# Mutating a minibinder against a bacterial globin

The target is a bacterial globin.

Target sequence: MNRQDLLETARALPAFSAAAAQEYADQRELLVASLNQIMLQRVDLDQLVGAGNHAMMQDNHHNHARFVESLLRHYDAEVLVDTVLWVFRAYRAHGFHLSYWPAQLNAWVTVLERQLSPPAFAAIYPLYHWFIVHIPAFVALTDASVDGA

Starting binder sequence: MTREERLEEVEITLIKYQPLRDMAKEVVKWVDADIESGAGGIYSKAELKAMYDFYEKAKKIVDEAEKAKKEILA

A model of the two together, with the target as the first chain:
């Protein structure tokens, strides 16, 4: 899957409801706190993020939530794709293990399902499903050995 | 395009790109710290270019939108 194919999948995402976007925005700091709690309690956390990267991980959770909030308010598929590829490249370069992404994104789905209303979760979940199913594409498109070779 | 329509377009741009500019600034700060500490060898030339270029693009977009907003509201 190339960047153009990935972009086409992002353009096919359903429209997000204004009510769901507002609920996510209202809950943003509480959602981040819950995600941090889940991730910081993992016994394998150092294997996922690398020793010394716990603060960087927490910054990532805050930045993720701000980014998703902006997308839910004013969706832009090119912004989504380019930002995700840049984030994967930046964090991979800084020593985050690739298994961090499914662990973190599954934790996000758990937090969102618990804390958002059922209609808001249903409206937002397609974006998180899109993140999760395309992790192999994000990894392939950001492989530094291909870019650097 | 009316004054009100121009302002709305600028505000949408800021909503989209301010979080990106702020996030990219944090990442560049980590990269700069690694380079200053002598650990910059963990980054390829292509990786450095991609990280700085993304930040510079987001910063330019936000700076231009903020300037346009100031001019519209003046």

All structures and outcomes here come from computation, and none has been measured.

## Step 1: K16D/E47M

The binder's Lys16, in helix 1, lies against target His74 and forms a salt bridge with target Asp76, while its Glu47, in helix 2, only grazes target Ala93 and Ala144. The K16D/E47M variant is predicted to bind far more weakly than the starting design. It finds no reliable placement on the target. An aspartate facing Asp76 is the obvious suspect, but we cannot separate the two mutations, and both are dropped.

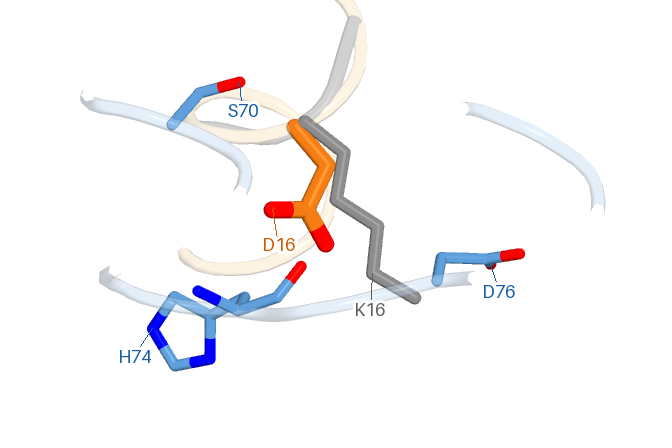
K16D laid onto the earlier design's pose, with the old side chain gray, the new one orange, and target Ser70, His74 and Asp76 blue. Only one of the repeated predictions is pictured each time, with dashes for its possible hydrogen bonds; the text goes by what most predictions agree on, which may be fewer bonds.

## Step 2: A24F

Ala24, on the binder's first helix, rests against target Trp86. The prediction for A24F is strongly unfavorable. No convincing complex emerges, probably because a space that suits a methyl group cannot take a phenyl ring. We keep the alanine.

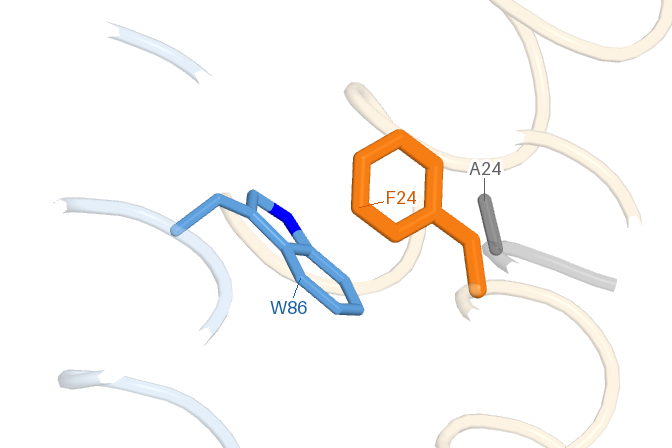
A24F beside target Trp86.

## Step 3: P19D

The binder's Pro19 sits within helix 1 and touches target Arg66. By the model's reckoning, P19D is a much weaker binder than the starting design. One might expect aspartate to pair with the arginine, but the docking is too uncertain to say. Proline's compact shape may matter more than charge, and it stays.

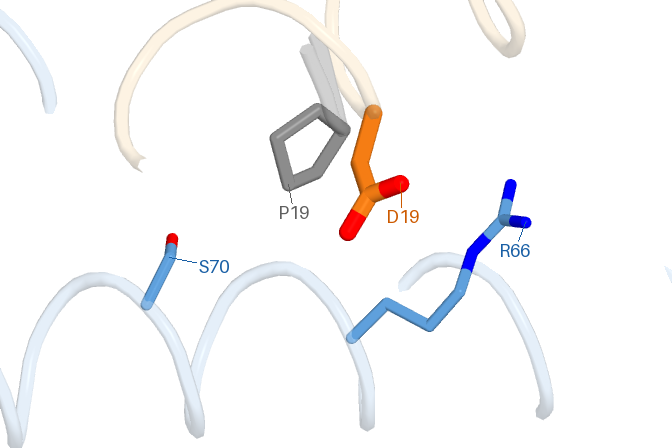
P19D with target Arg66 and Ser70.

## Step 4: F54W

Phe54, on the binder's second helix, leans on target Thr83 and Trp86. F54W is classed as lowering predicted affinity and is set aside. Tryptophan keeps both contacts and reaches target Asp82 too, so the contacts do not explain the loss. Perhaps the larger ring fits less comfortably.

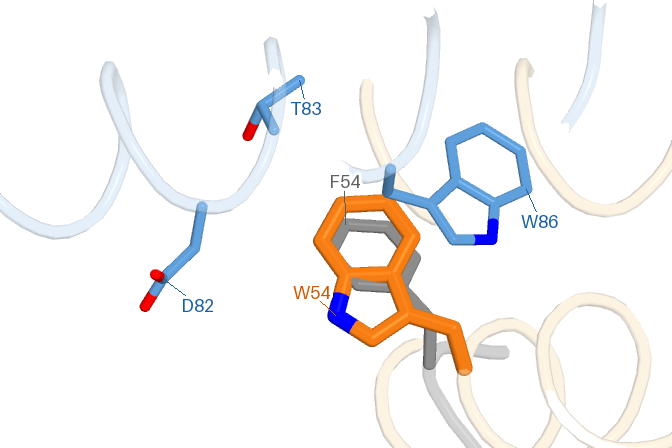
F54W with target Asp82, Thr83 and Trp86.

## Step 5: K16E

This mutation changes binder Lys16 alone, the partner of target His74 and Asp76. The K16E variant is expected to bind far more weakly than the starting design, which we retain. There is no dependable structure to inspect, but reversing the charge likely turns a salt bridge into repulsion. That could also account for step 1.

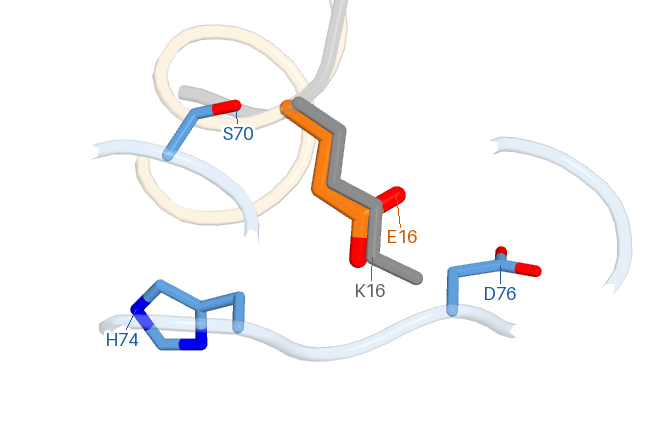
K16E near target Ser70, His74 and Asp76.

## Step 6: W30Y

Further along binder helix 1, Trp30 covers target Met56 and Asp59. W30Y is computed to be strongly favorable and becomes the best design so far.

Tyrosine stays against Met56 and now hydrogen-bonds to Asp59. A ring tipped with a hydroxyl plausibly suits this half greasy, half acidic patch. Elsewhere, binder Val27 reaches target Tyr91 and binder Ala50 gains a backbone hydrogen bond with target Trp86, although binder Tyr43 loses its hydrogen bond to target His94.

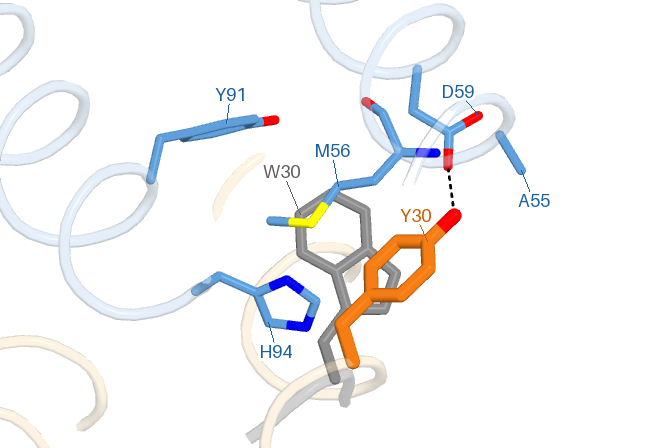
W30Y among target Ala55, Met56, Asp59, Tyr91 and His94.

## Step 7: F54I

With Tyr30 in place, isoleucine replaces binder Phe54, the ring against target Thr83 and Trp86. The model makes F54I a much weaker binder than the best design so far. It cannot place the variant with confidence. Since tryptophan also fell short, I suspect this site needs a flat ring of about phenylalanine's size, and Phe54 remains.

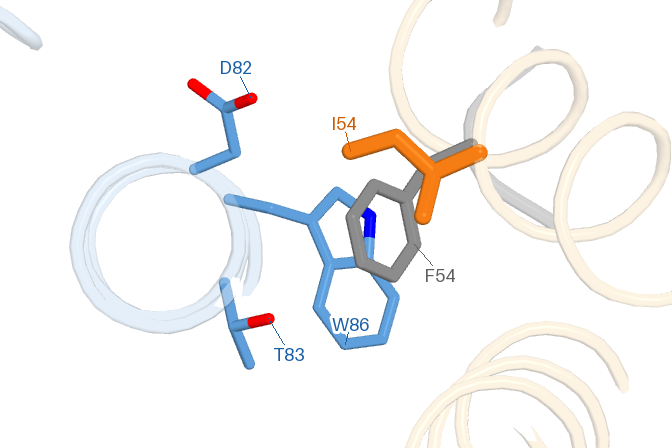
F54I with target Asp82, Thr83 and Trp86.

## Step 8: E47D

The binder's Glu47 makes only glancing contact with target Ala93, and E47D shortens it by one methylene. The mutation counts as affinity-enhancing in the prediction and is carried forward with W30Y.

Asp47 forms a salt bridge with target Arg89 and settles against Ala93, while binder Ala50 also meets Arg89. The shorter side chain seems to put the charge where the arginine can use it, apparently outweighing the nearness of the target's acidic Asp147.

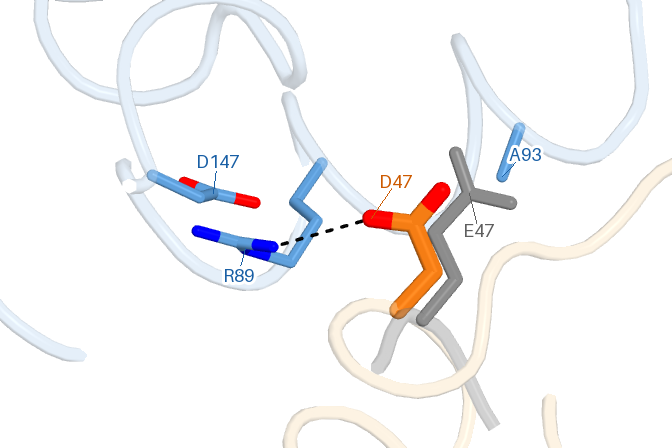
E47D with target Arg89, Ala93 and Asp147.

## Step 9: P19E

Binder Pro19, which lies against target Arg66, now becomes glutamate. The P19E variant is predicted to be far weaker than the best design so far and is discarded.

Glutamate keeps the contact and even forms a salt bridge with Arg66. However, binder Ile15 leaves target Ser70, and the backbone hydrogen bond between binder Ala50 and target Trp86 disappears. With both acids faring badly, proline may be shaping helix 1 in a way that an ion pair cannot make up for.

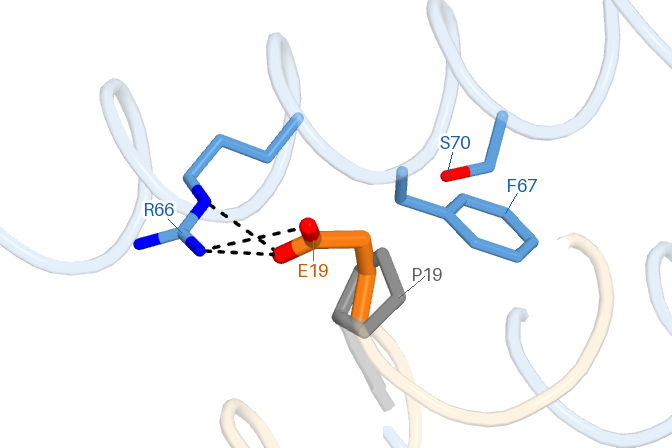
P19E with target Arg66, Phe67 and Ser70.

## Step 10: Y43F

Tyr43, in the binder's loop, touches target Ala93 and His94, and Y43F removes only its hydroxyl. The computed effect is strongly unfavorable, so tyrosine stays.

Phenylalanine keeps both contacts, and His94 even gains a backbone hydrogen bond with binder Tyr30 and packing from binder Asp34. The contacts leave this result unexplained. The hydroxyl appears to matter, yet its hydrogen bond to His94 is already absent before the mutation.

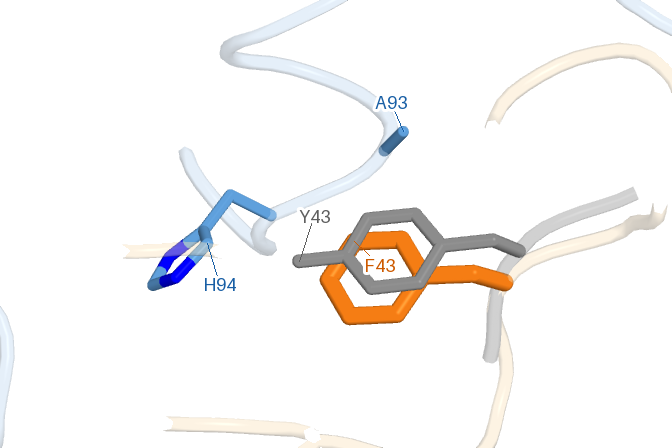
Y43F beside target Ala93 and His94.

## Step 11: M23F/D47Y

The binder's Met23, midway along helix 1, nestles among target Asn63, Trp86 and Val87, while its Asp47 pairs with target Arg89 and touches Ala93. As modelled, M23F/D47Y binds much more weakly than the best design so far, and neither mutation is kept.

The whole binder shifts. Phe23 trades Trp86 for target Tyr91, and Tyr47 touches Arg89 and Ala93 without a salt bridge. Binder Leu20 comes off target Phe67, binder Tyr43 comes off target His94, and binder Ala50 loses its backbone hydrogen bond. Added bulk, lost charge or both could be responsible.

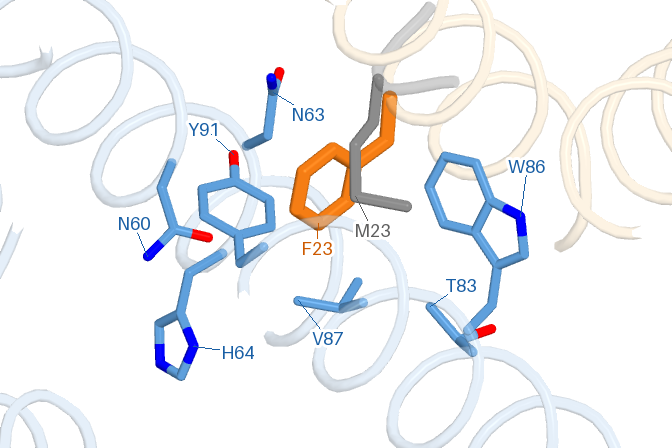
M23F among target residues including Asn63, Trp86, Val87 and Tyr91.

## Step 12: I15R

Ile15, on binder helix 1, fits against target Ser70, Arg73 and His74. I15R is classed as sharply reducing predicted affinity, so we keep isoleucine. Arginine holds on to His74 and makes a backbone hydrogen bond with Ser70, and binder Tyr30 picks up target His94. But the new positive charge sits close to Arg73, and swapping snug nonpolar packing for that repulsion is the likely cost.

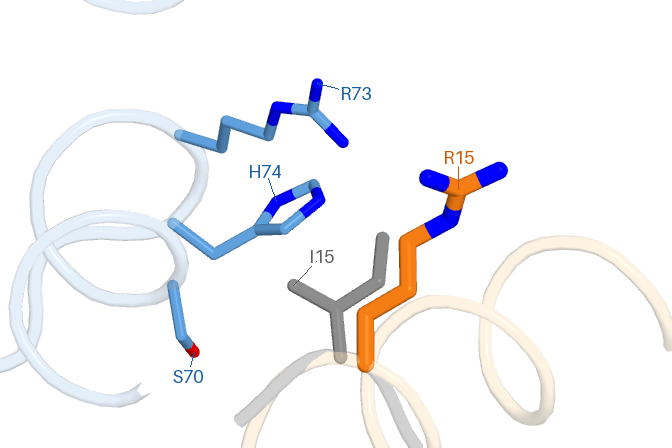
I15R with target Ser70, Arg73 and His74.

## Step 13: E26S/D34T

Both positions are on binder helix 1. Glu26 hydrogen-bonds to target Asn63 but lies near the like charge of target Asp59, and Asp34 hydrogen-bonds to target His94. The E26S/D34T variant is predicted to bind more strongly than the best design so far, and both mutations go forward.

Ser26 keeps the bond to Asn63, whereas Thr34 only brushes His94. Binder Leu20 now reaches target Val79, and binder Met23 reaches target Phe67 and Thr83. Relieving the repulsion at Asp59 may let the helix seat better, though neither mutation is tested alone.

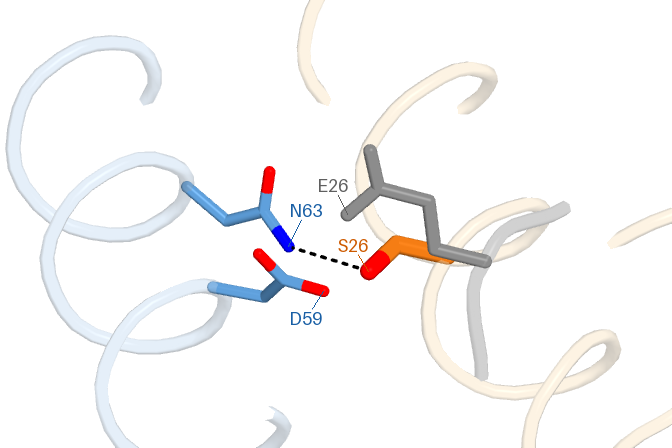
E26S with target Asp59 and Asn63.

## Step 14: D47L

Binder Asp47, salt-bridged to target Arg89 and resting on target Ala93, becomes leucine, similar in shape but uncharged. The prediction is unfavorable, and aspartate stays. Leucine touches both neighbours, but the salt bridge goes. So do the backbone hydrogen bonds from binder Ala46 to Arg89 and from binder Ala50 to target Trp86, along with Ala50's packing against Arg89. The ion pair probably helps hold this stretch of helix 2 in position.

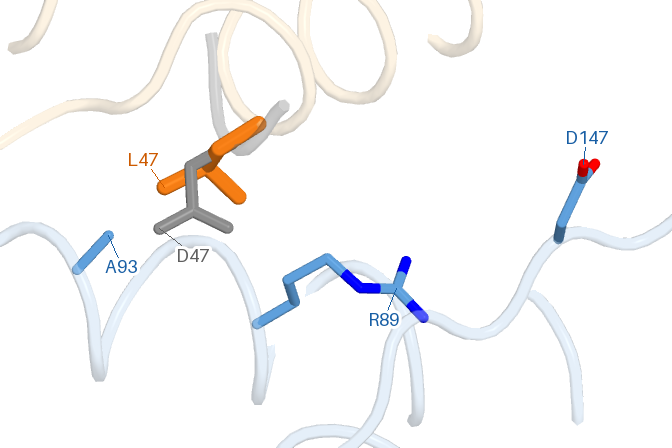
D47L with target Arg89, Ala93 and Asp147.

## Step 15: V27Q/Y43L

The binder's Val27, in helix 1, contacts target Trp86 and Tyr91. Its Tyr43 lies on target Ala93 and His94, with the hydrogen bond to His94 now restored. By the model's estimate, V27Q/Y43L is a far weaker binder than the best design so far, and it is dropped.

Gln27 hydrogen-bonds to target Asn60 and His94 and touches target Trp86 and Ala90, but loses Tyr91, while Leu43 scarcely reaches Ala93. Binder Val31 gains His94 and binder Asp47 pairs with target Arg92, yet binder Ala46 and Ala50 lose the same contacts as in step 14. Burying a polar amide or removing the loop's ring could each be costly.

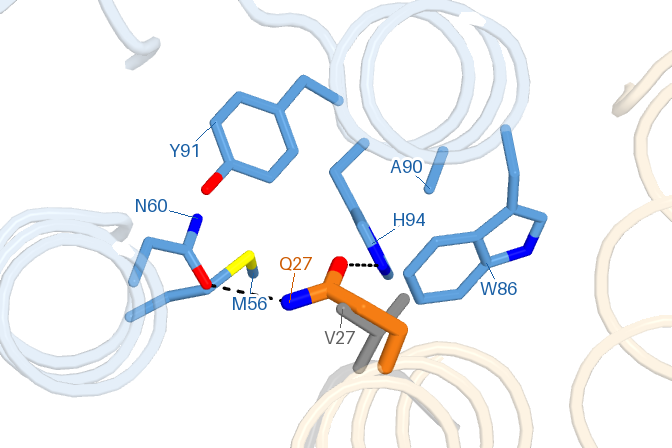
V27Q among target Met56, Asn60, Trp86, Ala90, Tyr91 and His94.

## Step 16: K29Y/Y43D

Lys29, on binder helix 1, forms a salt bridge with target Asp59, and binder Tyr43 holds the loop against target Ala93 and His94. K29Y/Y43D is classed as lowering predicted affinity and is not kept.

Neither new residue maintains a contact with the target. The binder's Ser26, Tyr30 and Val31 gain contacts with target Asp59, Ala55 and His94 respectively, but its Ala50 loses the bond to target Trp86 and its Met51 leaves target Ala90. Either mutation could explain the decline, since each removes an interaction.

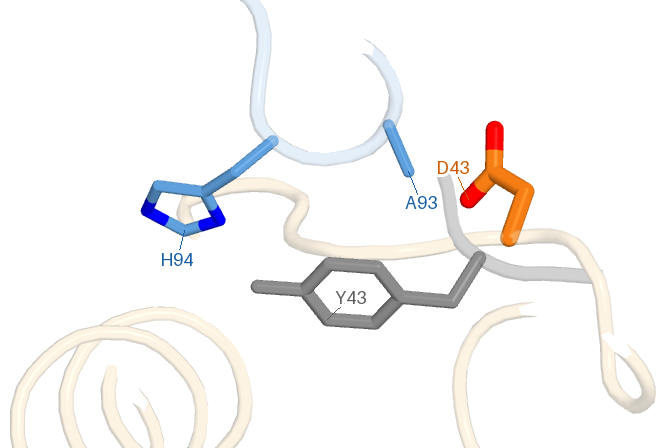
Y43D with target Ala93 and His94.

## E26S/W30Y/D34T/E47D together

The best design overall comes from step 13 and carries these four mutations. It is predicted to bind far better than the starting design, with a confidently modelled interface.

Final binder sequence: MTREERLEEVEITLIKYQPLRDMAKSVVKYVDATIESGAGGIYSKADLKAMYDFYEKAKKIVDEAEKAKKEILA

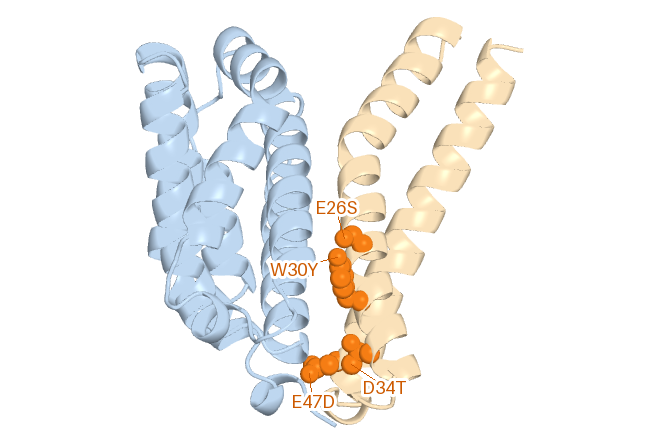
The whole final complex, with the target pale blue, the binder pale orange and the side chains that differ from the start as orange spheres.

## What this target wants from a binder

The predictions favor a closely fitted nonpolar centre, with binder Met23, Ala24, Val27 and Phe54 around target Trp86, and binder Leu20 against target Phe67 and Val79. Position 24 does better small, and position 54 prefers phenylalanine to either tryptophan or isoleucine. Earlier in the binder's first helix, Ile15 and Pro19 outperform the charged replacements tried.

Around that centre, they favor matched polar groups on the binder: Lys16 for target Asp76, the short acid Asp47 for target Arg89, Tyr30 for target Met56 and Asp59, and Tyr43 for target Ala93 and His94. Binder Asp22 and Lys29 add salt bridges to target Arg66 and Asp59. A small neutral hydrogen-bonding residue also looks suitable at binder position 26, though serine is only seen together with Thr34.

They argue against like charges facing target Asp76 or Arg73, extra bulk beside target Trp86, and replacing the loop tyrosine. A new salt bridge or hydrogen bond is not enough to justify a mutation, since several variants gain one and are still predicted to bind more weakly.